Student: The target is a lipid/polyisoprenoid-binding YceI-like domain-containing protein from a Planctomycetota bacterium, possibly just one domain of it: MKYTLLLALPALIAAPLLMNNASTGATAPAIAPSSALKPATFQIDTSHSWILFKVNHLGIGTAWGSFNKFEGSFMLDSEDAANNSVSLTIDPSSVDTNDKKRDDHMKGPDFFNAKEFPTVTFNSTKVSGDGDTFKVTGTLAMLGKEKEIVVTMSKVGEGEDPWGNYRAGFEGSFIIDRTEFGMDYLKEGGLGKQVTMTLAFEGVRE

The starting binder is a nanobody: EVQLVESGGGVVQPGGSLRLSCVASRIITRISVMAWYRQTPGNQRDWLATIWSSGDANYADSVKGRFTVSRDNAKNTVYLQMNSLRPEDTALYYCRDERLLYWGQGTLVTVSS

The two are predicted to dock like this:
């Protein structure tokens, strides 16, 4: 299932149907496609996207978890990255560390306090970069506090899927200090302050 | 800025029903994750329900089974259907845009005994 999207040539004019001889067996370049994409909004496909975190435990190991419920969208403008944007809303009660007691504790006041703060959000304010690498500046809101963060995201790929949709995929990671949001449980007692967030998103074009 | 306007509050007898509405601004309007909260005098706002763009909903234990949140995306509106109302449901009810973190003005519900 190979899909090759060659770049559009700026001078490509409609090829007239006047030519009846398709090149058969020739080694000539493929027929040049017109591939300039218009700016478009993509909805994050949650079933093919991940939000992961890790934190040091006791100075000995690494504790991993995920958030299993979220939604979001991003805008892509292949001609001007400044028009790119991303918005993400996470349900912190969807935290999953593969341990029900720990997950229940993390939903409570020592961590996400999800009954009082039912969402964690990120909304971009500035996007820069080119090609496949983007610097995304935006506001992370968690536990009633807002902080500006900068996230580097890399495009993994884009193209048609087998069902007729157009997809774009991105991944990146960043580090936050959980205590800057008031998440102070065990900050001096063996649970790291720095949390590494890992993001992998596929979006479907609207 | 984004304006959220709640309506449908009023006085209702115990055991009655009431439907609240929250309409988002006509200027820039696509609701995404929306929630309902309530506040009684002297207390913090209590979360009641969240509705996601998919229509999936989460509820606080205190209202589960009695309250239902729903949405009408064409009207940029969310609803809170409140059934089997009790005097302790008397409060100022707020909607919130959980993506943009904006609050509505609130609408008063009084369940009179």
């Amino acid at each position: 299932m190979k899909y090759t999207l060659l770049l559009a040539l700026p001078a490509l004019i409609a090829a007239p149907l006047l030519m009846n001889n398709a090149s058969t067996g020739a080694t000539a370049p493929a027929i040049a496609p017109s591939s300039a994409l218009k700016p478009a909004t993509f909805q994050i496909d949650t079933s093919h996207s991940w939000i992961l975190f890790k934190v040091n435990h006791l100075g000995i190991g690494t504790a991993w978890g995920s958030f299993n419920k979220f939604e979001g969208s991003f805008m892509l403008d292949s001609e001007d990255a400044a028009n790119n944007s991303v918005s993400l809303t996470i349900d912190p009660s969807s935290v999953d560390t593969n341990d029900k007691k720990r997950d229940d504790h993390m939903k409570g006041p020592d961590f996400f306090n999800a009954k009082e703060f039912p969402t964690v959000t990120f909304n971009s304010t500035k996007v820069s970069g080119d090609g496949d690498t983007f610097k995304v500046t935006g506001t992370l809101a968690m536990l009633g506090k807002e902080k500006e963060i900068v996230v580097t995201m890399s495009k993994v790929g884009e193209g048609e899927d087998p069902w007729g949709n157009y997809r774009a995929g991105f991944e990146g990671s960043f580090i936050i200090d959980r205590t800057e949001f008031g998440m102070d449980y065990l900050k001096e007692g063996g649970l790291g302050k720095q949390v590494t967030m890992t993001l992998a998103f596929e979006g479907v074009r609207e | 800025e984004v304006q959220l306007v709640e309506s449908g509050g009023g006085v209702v007898q115990p055991g009655g029903s009431l439907r609240l509405s929250c309409v988002a601004s006509r200027i820039i309007t696509r609701i995404s994750v929306m929630a309902w909260y309530r506040q009684t005098p002297g207390n913090q706002r209590d979360w009641l329900a969240t509705i996601w763009s998919s229509g999936d909903a989460n509820y606080a234990d205190s209202v589960k089974g009695r309250f239902t949140v729903s949405r009408d995306n064409a009207k940029n509106t969310v609803y809170l259907q409140m059934n089997s109302l009790r005097p302790e449901d008397t409060a100022l009810y707020y909607c919130r845009d959980e993506r943009l973190l904006y609050w509505g003005q609130g609408t008063l519900v009084t369940v009179s005994s």

Where does it sit?

Tutor: Against target strands carrying Glu71, Thr89, Thr121 and Asn123, and loops carrying Lys69, Asp91, Pro118, Thr119 and Glu206. Numbering is sequential along each chain, without an antibody scheme. All structures and binding effects here come from predicted complexes, not measurements.

Student: What does the binder swap V33I do?

Tutor: It underperforms the starting design in silico. Val33, in CDR1, rests against the target's Glu71 and Thr89, and isoleucine reaches the same residues. Its extra carbon finds no new partner and may crowd the fit.

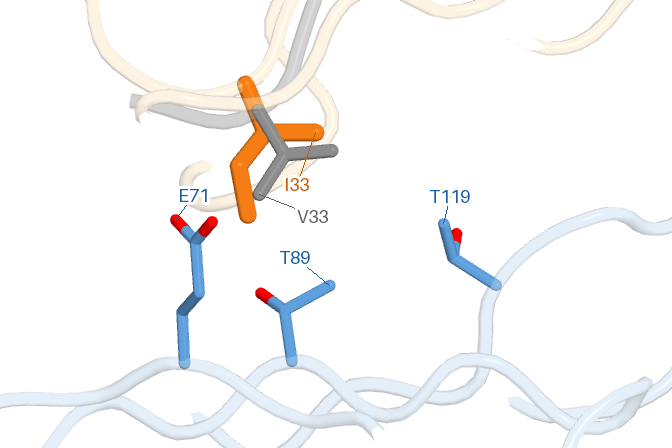
V33I beside the target's Glu71, Thr89 and Thr119, with the old side chain gray, the new one orange and target residues blue. Here and below, any dashes link polar atoms that lie close in one sampled model; the text goes by what most predictions agree on, which may be fewer bonds.

Student: And V33Y?

Tutor: The predicted effect is strongly negative. The complex can no longer be modelled reliably, so tyrosine's contacts are unknown. Its ring is plausibly too large for valine's place against the target's Glu71 and Thr89.

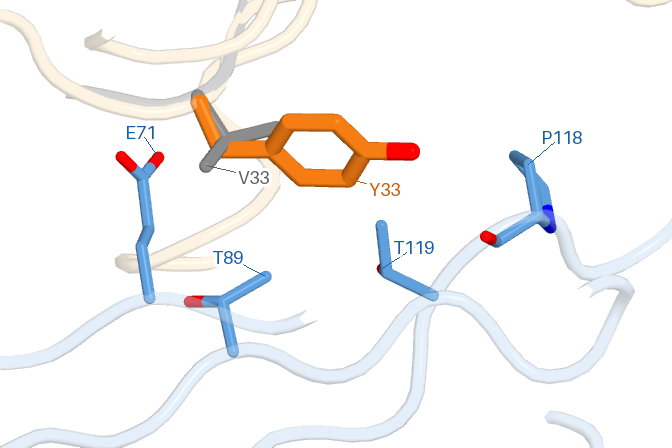
V33Y laid onto the earlier design's pose, with the target's Glu71, Thr89, Pro118 and Thr119.

Student: What about V33D/R99N?

Tutor: This mutant underperforms badly in silico, with no dependable placement. Aspartate would put a negative charge beside the target's Glu71. In CDR3, Arg99 lies against the target's Ser87 and makes a backbone hydrogen bond with Asn123, and asparagine has much less reach. Either swap could be responsible.

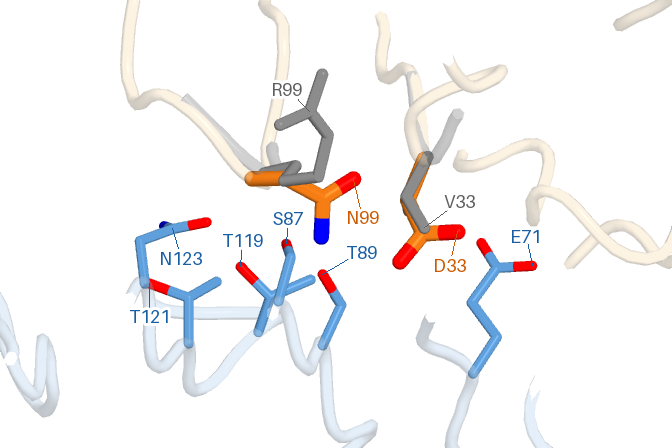
V33D/R99N laid onto the earlier design's pose, with the target's Glu71, Ser87, Thr89, Thr119, Thr121 and Asn123.

Student: How does N58F fare?

Tutor: Its predicted effect is heavily negative. Asn58, in CDR2, hydrogen-bonds to the target's Asp91. The mutant's position is uncertain, but a phenyl ring cannot supply that bond and may leave the carboxylate without a polar partner.

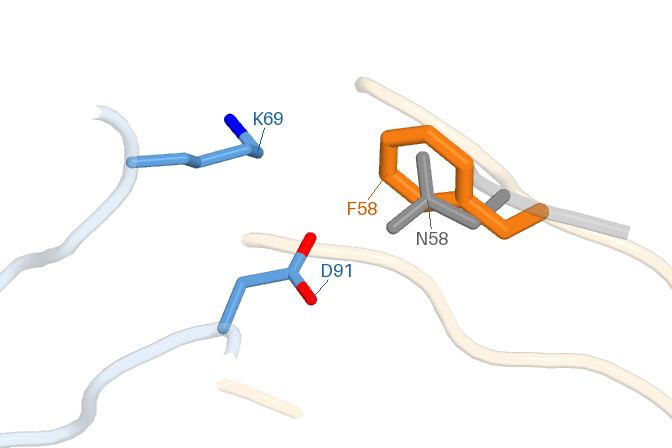
N58F with the target's Lys69 and Asp91.

Student: And T29E/S54A?

Tutor: The pair outperforms the start in silico and becomes the parent sequence for further swaps. Neither threonine nor glutamate at CDR1 position 29 keeps a consistent contact with the target. In CDR2, Ser54 grazes the target's Glu71, and alanine loses even that. The contacts don't explain the gain.

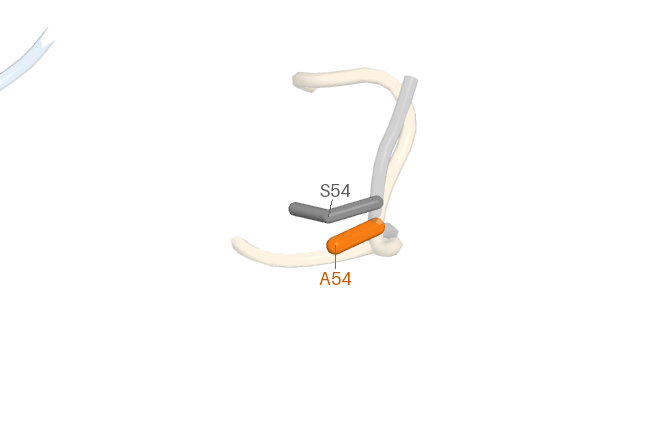
S54A, with no target residue close enough to be drawn.

Student: What happens with S32G?

Tutor: The predicted effect is negative. Ser32, in CDR1, only brushes the target's Glu71, as does glycine. Since the contacts are alike, the cost may come from glycine making the loop more flexible.

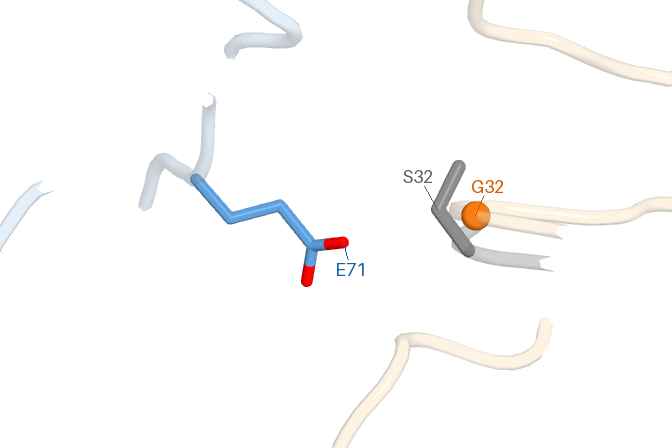
S32G beside the target's Glu71.

Student: What about A54S, restoring the serine?

Tutor: The predicted effect is neutral, so Ala54 stays. Neither residue holds a lasting contact with the target here. This mutant is the start plus T29E alone, which suggests that Glu29 accounts for the earlier gain, by a route the contacts don't reveal.

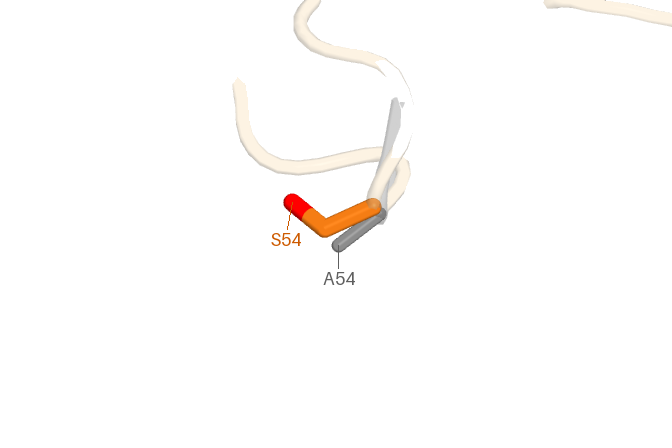
A54S, with no target residue near enough to show.

Student: And T50I?

Tutor: It outperforms the parent sequence in silico and is carried forward. Thr50, in CDR2, skims the target's Pro118, while isoleucine lightly meets both Pro118 and Thr119. A larger nonpolar side chain probably suits the proline ring and threonine methyl, though the contact remains light.

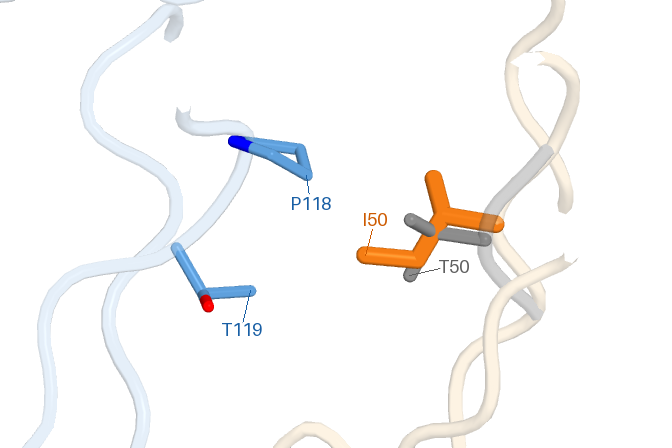
T50I with the target's Pro118 and Thr119.

Student: What does S32G do with Ile50 in place?

Tutor: The predicted effect is again negative, this time by a wide margin. Both serine and glycine still just graze the target's Glu71. Loop flexibility remains a possible cause, but the contacts don't explain the larger loss.

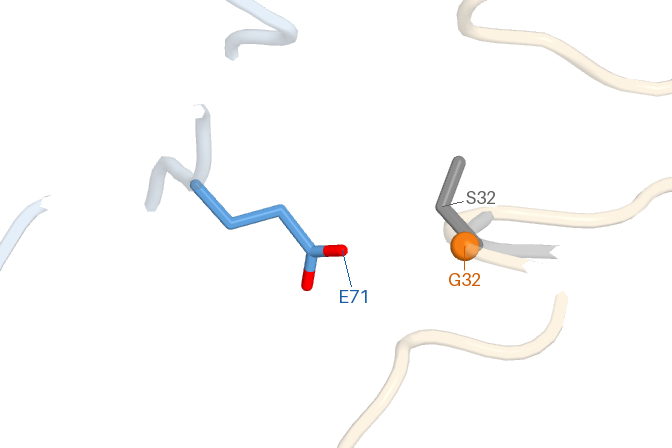
S32G in the Ile50 background, beside the target's Glu71.

Student: How about I50P/S53E?

Tutor: In silico it underperforms severely, and no trustworthy complex emerges. Ser53, in CDR2, hydrogen-bonds to the target's Glu71 through backbone and side chain, and glutamate would set like charges together. Proline replaces the isoleucine near the target's Pro118 and Thr119 and could distort the binder's strand. The two effects cannot be separated.

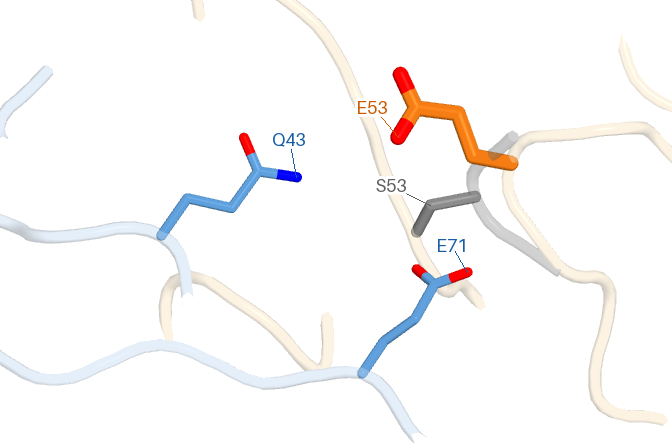
S53E with the target's Gln43 and Glu71.

Student: And D56L?

Tutor: The predicted effect is large and negative. Asp56, in CDR2, forms a salt bridge with the target's Lys69, whereas leucine merely leans on that lysine. The binder's Ile50 settles more firmly against the target's Pro118, but apparently this cannot make up for the lost charge pair.

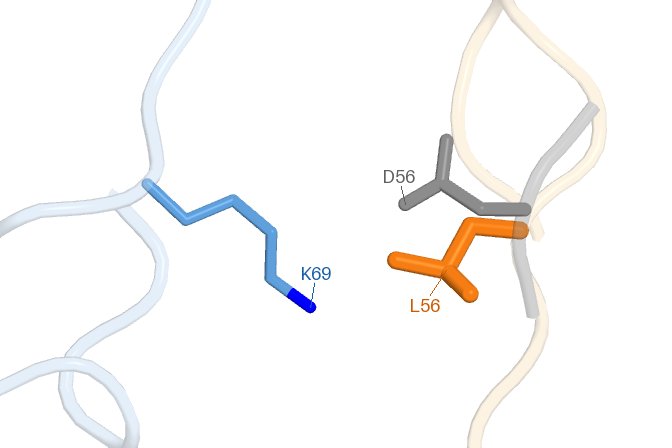
D56L beside the target's Lys69.

Student: What does W52N give?

Tutor: A mutant that greatly underperforms in silico. Trp52, in CDR2, spreads across the target's Lys69, Glu71, Thr89, Ile90 and Asp91. With asparagine, the binder's placement becomes uncertain. A broad ring can cover the carbon portions of these mostly polar residues, which a small amide probably cannot.

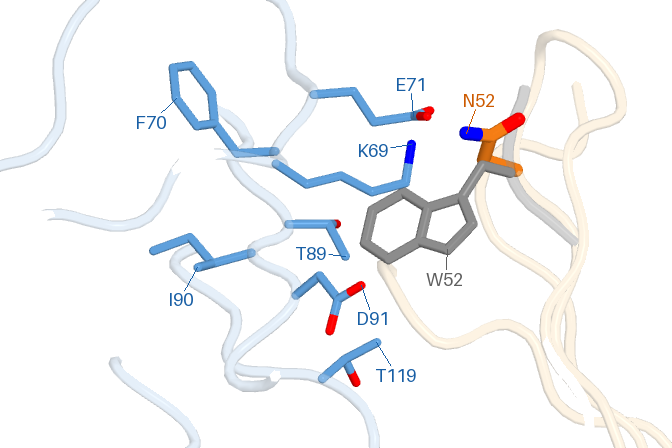
W52N laid onto the earlier design's pose, with the target's Lys69, Phe70, Glu71, Thr89, Ile90, Asp91 and Thr119.

Student: And S32R/V33T?

Tutor: Together, their predicted effect is sharply negative. Arg32 trades serine's faint contact with the target's Glu71 for a hydrogen bond to its Gln43. Thr33 keeps valine's contact with the target's Thr89 and adds hydrogen bonds to Glu71. The contacts don't account for the loss, and neither swap can be singled out. New hydrogen bonds need not help, since polar groups give up water to form them.

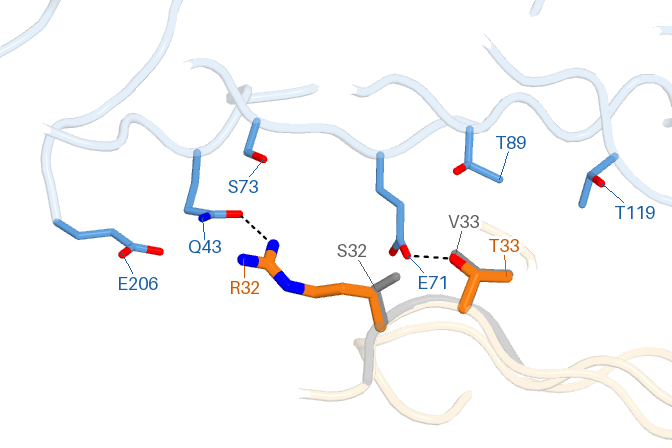
S32R/V33T with the target's Gln43, Glu71, Ser73, Thr89, Thr119 and Glu206.

Student: What about E98D/L101A, in CDR3?

Tutor: It underperforms the parent sequence by a long way in silico. Glu98 lies against the target's Thr119 and hydrogen-bonds to it, while the shorter aspartate makes only glancing contacts. Leu101 brushes the target's Thr121, Ala141 and Glu146, but alanine only grazes Asn123. Lost reach is a reasonable explanation, though either swap could dominate.

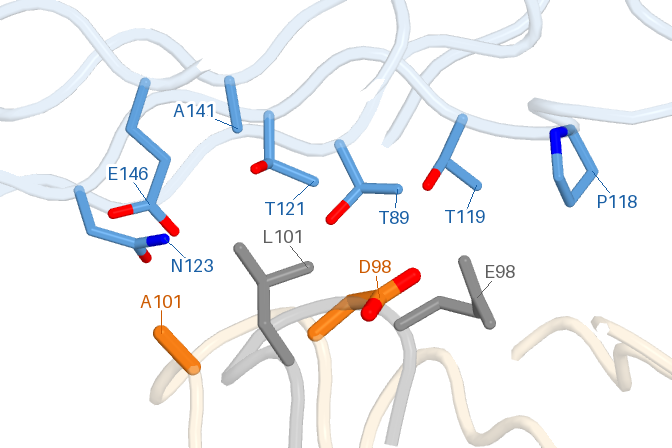
E98D/L101A with the target's Thr89, Pro118, Thr119, Thr121, Asn123, Ala141 and Glu146.

Student: And L101K?

Tutor: The predicted effect is positive, and the swap is kept. Where leucine makes only light contacts, lysine lies against the target's Thr121 and hydrogen-bonds to it. A long carbon chain with a polar tip seems suited to threonine's methyl and hydroxyl. The binder's Asn58 also regains the hydrogen bond to the target's Asp91 seen at the start.

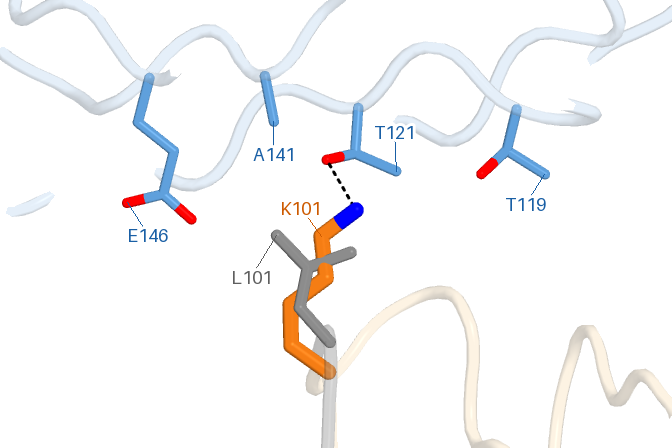
L101K with the target's Thr119, Thr121, Ala141 and Glu146.

Student: Which design is best overall?

Tutor: The one carrying T29E/T50I/S54A/L101K, which far outperforms the start in silico and has a confidently predicted interface: EVQLVESGGGVVQPGGSLRLSCVASRIIERISVMAWYRQTPGNQRDWLAIIWSAGDANYADSVKGRFTVSRDNAKNTVYLQMNSLRPEDTALYYCRDERLKYWGQGTLVTVSS

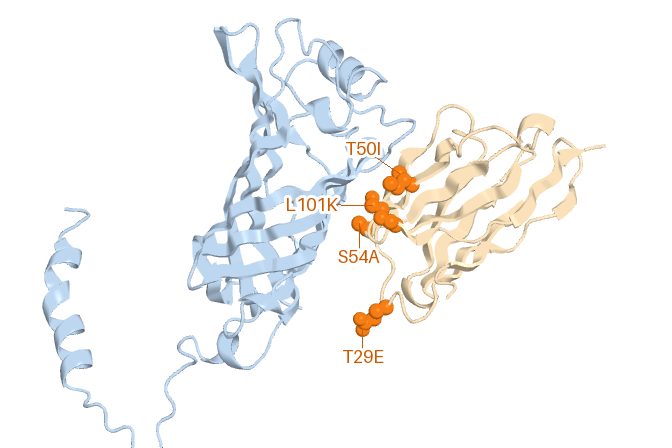
The whole final complex, with the target pale blue, the binder pale orange and side chains that differ from the start as orange spheres.

Student: So what does this target want from a binder?

Tutor: The predictions favor a broad aromatic, Trp52, over the target's strand from Glu71's neighborhood to Thr89 and Ile90, with compact Val33 alongside. Around these they favor matched polar partners: Asp56 for the target's Lys69, Asn58 for Asp91 and Ser53 for Glu71. In CDR3 they favor long side chains with polar tips, Glu98 for the target's Thr119 and Lys101 for Thr121, and nonpolar Ile50 suits the area by its Pro118. Glu29 also appears helpful, while position 54 accepts serine or alanine.

The final model also has the binder's Arg30 and Asp61 in salt bridges with the target's Glu206 and Lys115, Trp47 against Lys115 and Pro118, and Arg99 in a backbone hydrogen bond with Asn123, though no mutant isolates these.

The predictions disfavor enlarging Val33, glycine at 32, shrinking Trp52, and nonpolar replacements for Asp56 or Asn58. On weaker evidence, from paired swaps only, they also argue against acidic residues facing the target's Glu71, proline at 50 and shorter CDR3 side chains.